# A nanobody meets an insect Mcm7-like protein

Our starting design is a 112-residue nanobody that sets all three CDR loops and part of its framework against DNA replication licensing factor Mcm7-like isoform X1, from Neoptera.

Target sequence, possibly a single domain: MSKASLATSQPTVRGQTVFDRIFNTIQQFAGTNKVVKLAEVREQCASKGFGPDLIEECIESYEELNVWQVNQARTTLTFV

Starting nanobody: EVQLVESGGGLVQAGGSLRLSCVASGILTEDDVMAWYRQPPGNERDWVATIYGDRTEYADSVKGRFTVSRDNAKNTLYLQMNSLEPEDTATYYCWDVDNKIWGQGTLVTVSS

The two are predicted to dock like this:
């Protein structure tokens, strides 16, 4: 009913958080590569129809969780 | 299974407005990521707008002129297009990001 309930969603194909859906796109793009260009990450996620702000929020959220690191110039993403 | 049908396209003079509709055969919810794309004649399909819950995002070329919205009771996605320009001429497509389903498209022609 309200948007607040989204924070408690259980993972499913449709019930996965939008960040999980974006993360899966990034992981599939990267494949076995530990380092990827952020410009390419953005392009791959955008090609799926995710909005650019949502993509950036996902990148920043997982950076805070130390799932990946982003360099100071914000041009590369390195999986931890 | 979701099917998407766009409507509302047509011929309009520059400066005019149109509202496109995209009716889904399945149930749309706040959790669905839905988008509008457009394909100008002889060009590739370009992203226009995305809606997810209350969040909306727009391509720079349409910000301030286009508004995407959703009416879940009608399983319908809308694109309100104002201040239309000849460069907006394209076939407009509705896209369901998670189900990877395109509509058939609706043609918008903006004459100068």
């Amino acid at each position: 009913m309200s948007k607040a309930s989204l924070a408690t969603s259980q993972p499913t194909v449709r019930g996965q958080t939008v960040f999980d859906r974006i993360f899966n796109t990034i992981q599939q793009f990267a494949g076995t590569n530990k380092v990827v260009k952020l410009a390419e990450v953005r392009e791959q996620c955008a090609s799926k129809g995710f909005g650019p702000d949502l993509i950036e929020e996902c990148i920043e959220s997982y950076e805070e969780l130390n799932v990946w690191q982003v360099n100071q110039a914000r041009t590369t993403l390195t999986f931890v | 299974e979701v099917q998407l049908v766009e409507s509302g396209g047509g011929l309009v003079q520059a400066g005019g407005s149109l509202r496109l509709s995209c009716v889904a055969s399945g149930i749309l919810t706040e959790d669905d990521v839905m988008a509008w794309y457009r394909q100008p004649p002889g060009n590739e399909r370009d992203w226009v707008a995305t809606i997810y819950g209350d969040r909306t995002e727009y391509a720079d070329s349409v910000k301030g002129r286009f508004t995407v919205s959703r009416d879940n009771a009608k399983n319908t996605l809308y694109l309100q297009m104002n201040s239309l320009e000849p460069e907006d001429t394209a076939t407009y497509y509705c896209w369901d990001v998670d189900n990877k389903i395109w509509g058939q498209g609706t043609l918008v022609t903006v004459s100068s």

Numbering runs sequentially along each chain, without an antibody scheme. The binder's D31, D32 and D98 form salt bridges with the target's R14 and R21, while its framework, CDR2 and CDR3 surround the target's G49–G51 loop and the helices on either side.

Every structure and effect on binding here comes from computation, not experiment. Each step modifies the incumbent, the best design so far.

## CDR2 and the end of CDR3

Q: Does Y52S gain or lose affinity for the target?

A: It is predicted to lose a great deal. Y52, in CDR2, rests against the target's V18 and L54. Serine may leave that greasy patch uncovered, but the variant has no reliable pose to check.

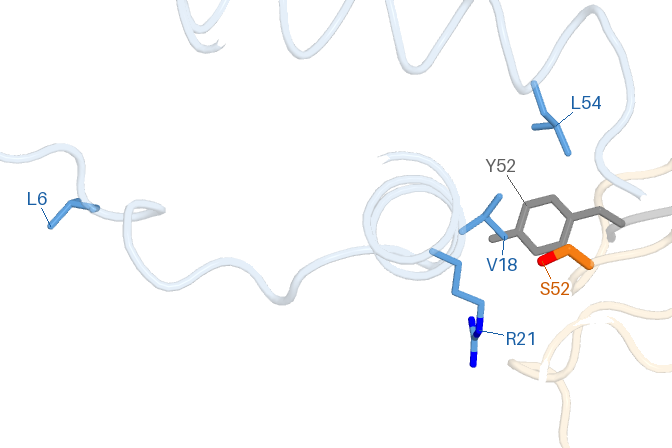
Y52S near target V18, R21 and L54, with the old side chain gray, the new one orange and target residues blue. Each close-up shows one of several predicted models, with close polar atoms joined by dashes; the text goes by what most predictions agree on, which may be fewer bonds.

Q: Is K100Q an upgrade?

A: Yes, a predicted upgrade, and it becomes the incumbent. K100, in CDR3, holds a positive charge near the target's K48. Neutral glutamine only grazes that lysine, so the gain probably comes from relieving repulsion.

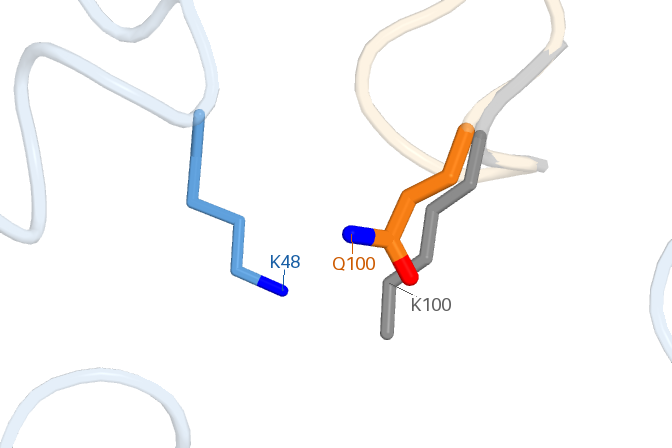
K100Q beside target K48, with the old binder overlaid on the new pose.

Q: Any binding benefit from D54E, R55H and T56I together?

A: Yes, a predicted benefit, and all three carry forward. In CDR2, R55 gives up a salt bridge with the target's E57, and H55 nestles against target M1, L6 and L54. Positions 54 and 56 make no lasting contact before or after. Elsewhere, the binder's D31 gains a hydrogen bond to target T12, while its Y37 loses backbone hydrogen bonds. No single replacement can claim the credit.

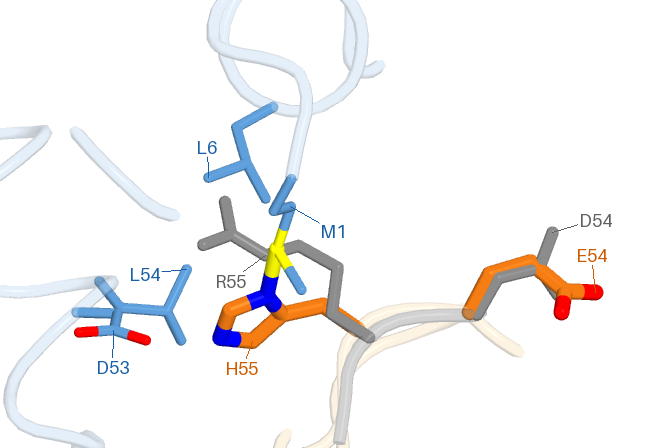
R55H and D54E near target M1, L6, D53 and L54.

## Around the R14 loop

Q: Does combining T29Y, E30Y and G53L raise or lower affinity?

A: It raises predicted affinity, making this the incumbent. The old residues have no stable hold on the target. Now CDR1's Y29 lies against target V13 and R14, and Y30 against V13, while CDR2's L53 stays unengaged. The binder's N99 also gains a hydrogen bond to R14. Covering this loop with aromatic rings plausibly helps, though the replacements are only tested together.

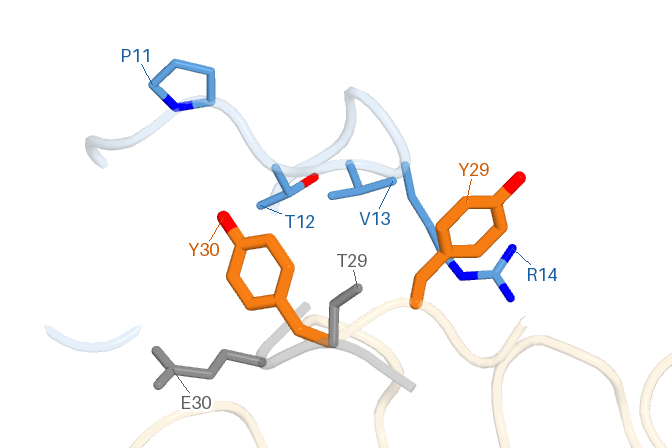
T29Y and E30Y beside target P11, T12, V13 and R14.

Q: Is N99S an upgrade over the incumbent?

A: No, a predicted downgrade. Serine keeps this CDR3 position's hydrogen bond to target R14, but the binder's neighboring D98 loses its salt bridge there. The shorter side chain may hold the arginine less favorably.

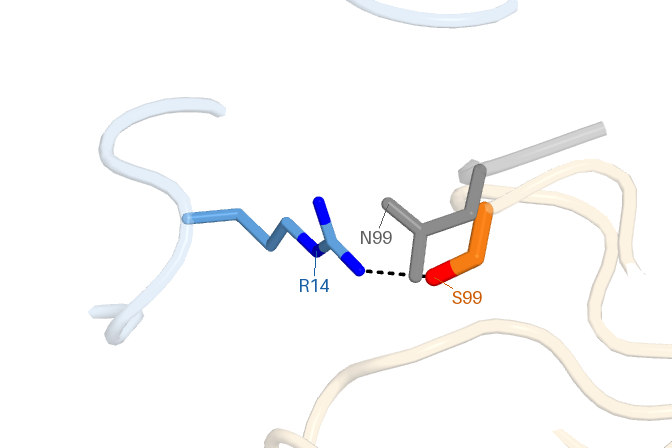
N99S beside target R14.

Q: Does binding benefit from D32Y?

A: No, it is a large predicted liability. CDR1's D32 pairs with target R14, whereas tyrosine merely brushes R14 and R21. The binder's Y29 and Y30 also lose their packing, suggesting that the small acid helps seat the whole loop.

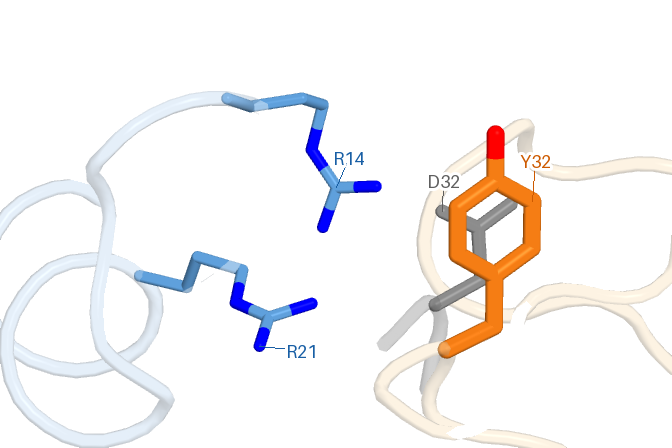
D32Y near target R14 and R21.

Q: Does Y30M gain or lose affinity?

A: Neither; predicted affinity is about the same, and Y30 stays. Methionine preserves the contact with target V13, reaches P11 and makes a backbone hydrogen bond with T12. Losses elsewhere, including the salt bridge from binder D98 to target R14, may offset those additions.

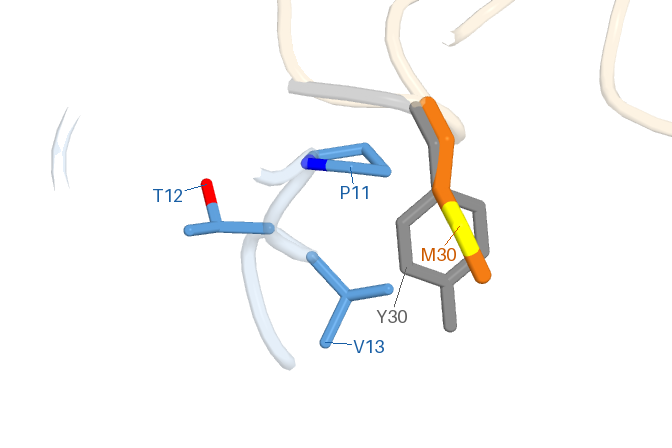
Y30M beside target P11, T12 and V13.

## The acidic side chains and their neighbors

Q: Are D31W, H55L and E57N an upgrade as a set?

A: No, they are a steep predicted downgrade, with no trustworthy pose. In the incumbent, D31 binds target T12–R14 and R21, H55 touches L6 and L54, and the binder's E57 hydrogen-bonds to the target backbone at D53 and L54. With all three disturbed, blame cannot be assigned.

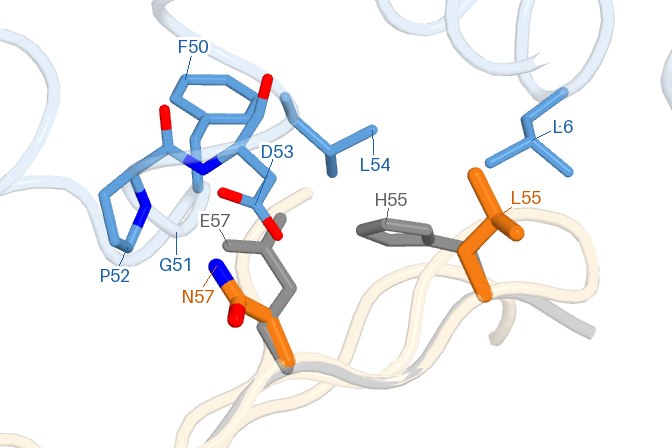
E57N and H55L overlaid on the earlier pose, near target L6 and F50–L54.

Q: Any benefit from D98E?

A: None; the predicted harm is large. CDR3's D98 forms salt bridges with target R14 and R21. Glutamate touches both but bridges only to R21. Its extra length may fit poorly, since Y30M loses the R14 bridge too without a net cost.

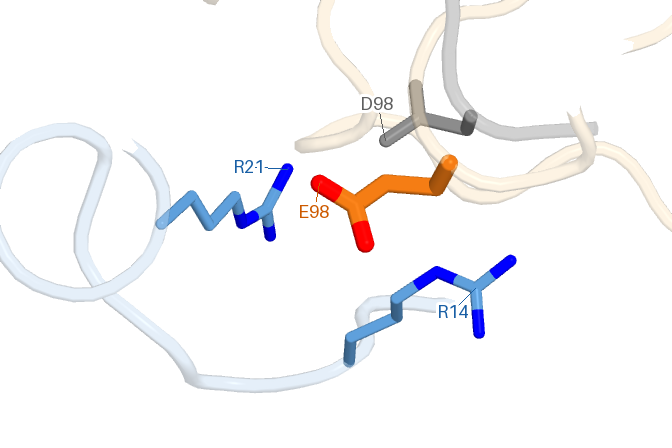
D98E with target R14 and R21.

Q: What happens to affinity with Y29I, D32S and D98F?

A: It falls sharply in the model. I29 and S32 let go of target R14. F98 settles against target V18 and R21 but cannot form salt bridges, and the binder's D31 loses its own to R21. The new hydrophobic contact seems a poor trade for so much charge pairing.

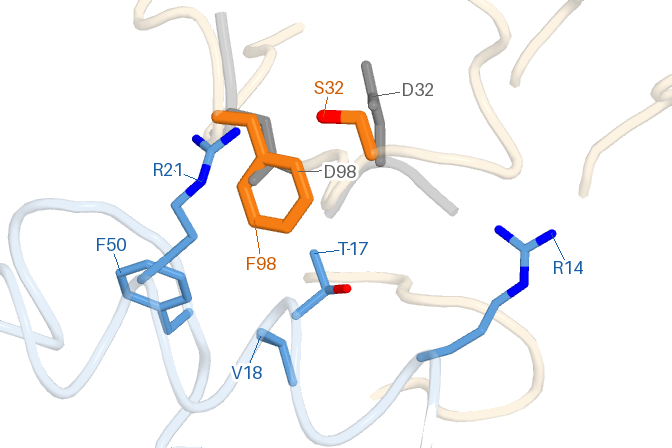
D98F and D32S near target R14, V18 and R21.

Q: Do D32E, T50I and Q100E make an upgrade?

A: No, a major predicted downgrade. E32 keeps the salt bridge to target R14, and E100 adds one to K48. In CDR2, I50 still touches target F50 but lacks threonine's hydroxyl and loses the hydrogen bond to G49's backbone. That loss is one suspect, though nothing isolates it.

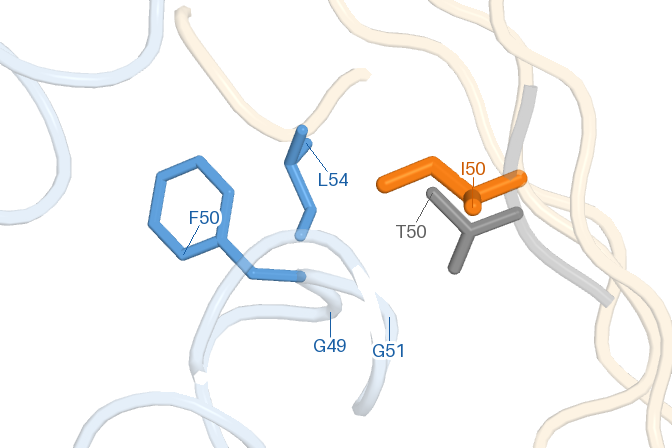
T50I near target G49, F50 and G51.

Q: Is there a binding benefit from D32S, E57P and D98Q?

A: No, they are a severe predicted liability, and the pose is uncertain. The binder loses two acids facing the target's arginines, along with the glutamate that grips its backbone at D53 and L54. Any of these losses could matter.

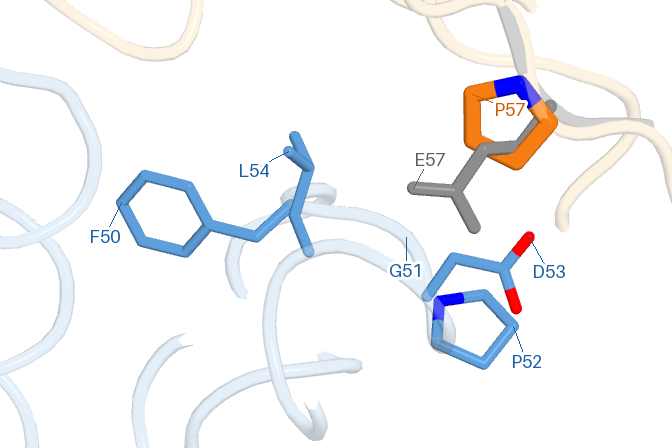
E57P overlaid on the earlier pose, near target F50–L54.

Q: Does E57L alone gain or lose affinity?

A: It is expected to lose heavily, and yields no dependable pose. The binder's E57 sits near the target's D53, so removing its charge might seem attractive. But leucine's side chain cannot accept hydrogen bonds from the backbone at the start of that helix, which probably matters more than the repulsion.

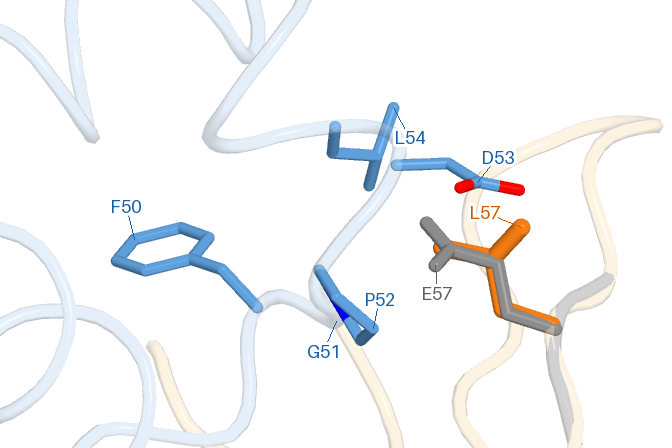
E57L overlaid on the earlier pose, near target G51, P52, D53 and L54.

## CDR1 and CDR2 near V18 and R21

Q: Is the combination Y29R, T50S and Y52W an upgrade?

A: No, a large predicted downgrade, without a credible pose. Arginine replaces a ring lying against the target's positive R14, serine trims the threonine touching F50, and tryptophan adds bulk beside V18. Repulsion or crowding is possible, but unconfirmed.

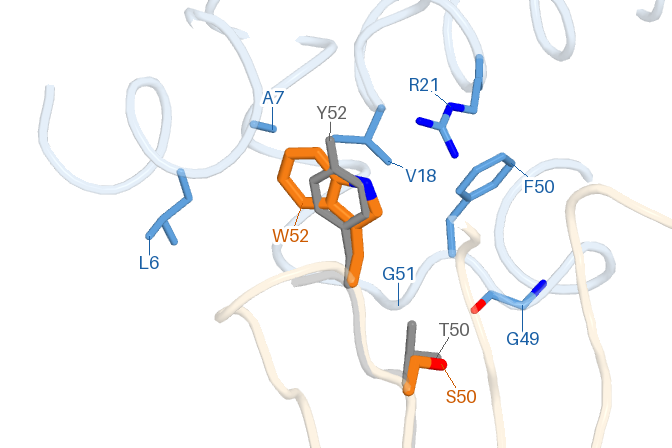
Y52W and T50S overlaid on the earlier pose, near target V18, R21, G49 and F50.

Q: Any benefit from Y29N, D32E and Y52L?

A: None; predicted binding is far weaker, and the placement is unreliable. The rings against target V13, R14 and V18 disappear, and the acid paired with R14 lengthens. Their effects cannot be separated.

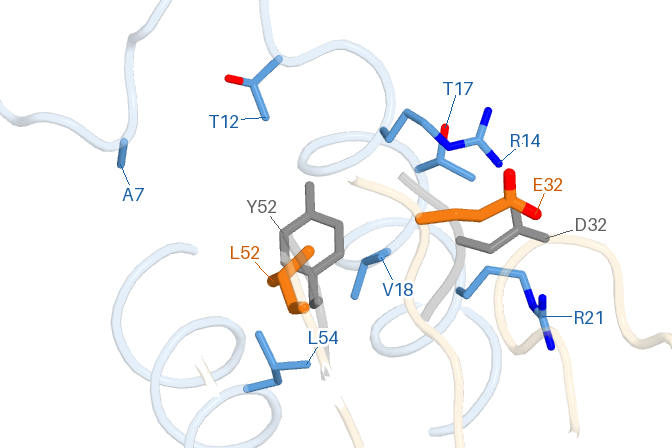
Y52L and D32E near target R14, V18 and R21.

Q: Does D31T strengthen or weaken binding?

A: It greatly weakens predicted binding and leaves the pose in doubt. D31 hydrogen-bonds to target T12 and R14's backbone and forms a salt bridge with R21. A neutral, branched threonine probably cannot sustain that network.

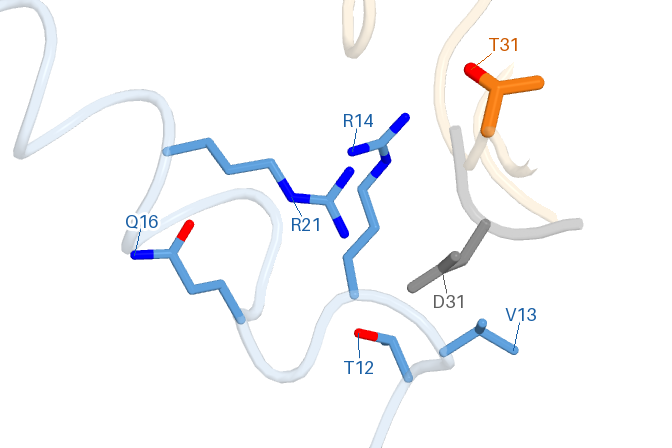
D31T overlaid on the earlier pose, near target T12, R14 and R21.

Q: Is Y52S an upgrade on the current incumbent?

A: Yes, a predicted upgrade, and it is kept. Serine retains tyrosine's contact with target V18, and the binder's E54 joins it there. The binder's D31 loses its salt bridge to target R21 but gains a hydrogen bond to G15's backbone, while binder V33 meets R21.

The same replacement fares badly in the starting design, where Y52 also covers target L54. With H55 now touching L54, the ring may be dispensable, though the contacts do not prove this.

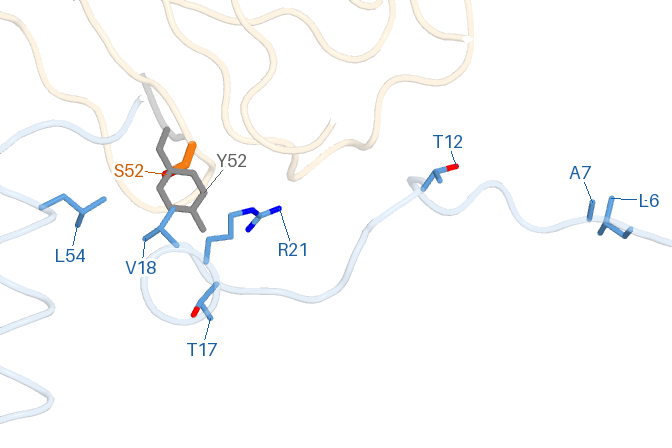
Y52S near target T17, V18, R21 and L54.

## The assembled interface

The best design carries T29Y, E30Y, Y52S, G53L, D54E, R55H, T56I and K100Q. Its predicted binding is far better than the start's, and its interface is modelled with confidence.

Final nanobody: EVQLVESGGGLVQAGGSLRLSCVASGILYYDDVMAWYRQPPGNERDWVATISLEHIEYADSVKGRFTVSRDNAKNTLYLQMNSLEPEDTATYYCWDVDNQIWGQGTLVTVSS

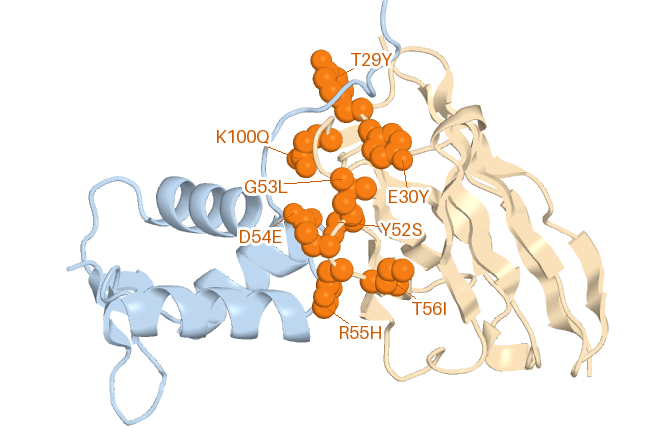
The final complex, with the target pale blue, the binder pale orange and changed side chains as orange spheres.

## What this target wants

Around the target's R14 and R21, the predictions favor aspartates at binder positions 31, 32 and 98, supported by N99. Fit appears to matter as well as charge, since even glutamate does poorly at 98. Along target P11–R14, they favor broad packing surfaces: tyrosine at 29, and tyrosine or methionine at 30.

Across the site, they favor keeping the binder's E57 and, less certainly, T50, both of which hydrogen-bond to the target's backbone. Binder V97 and W47 provide packing along target K48–P52, although neither is varied. Serine is favored at 52 only in the later design, where H55 and E54 share the target's L54 and V18 patch.

The predictions argue against a positive charge facing target K48, against trading the anchoring acids for neutral or bulky residues, and against assuming that a replacement behaves the same once its neighbors change.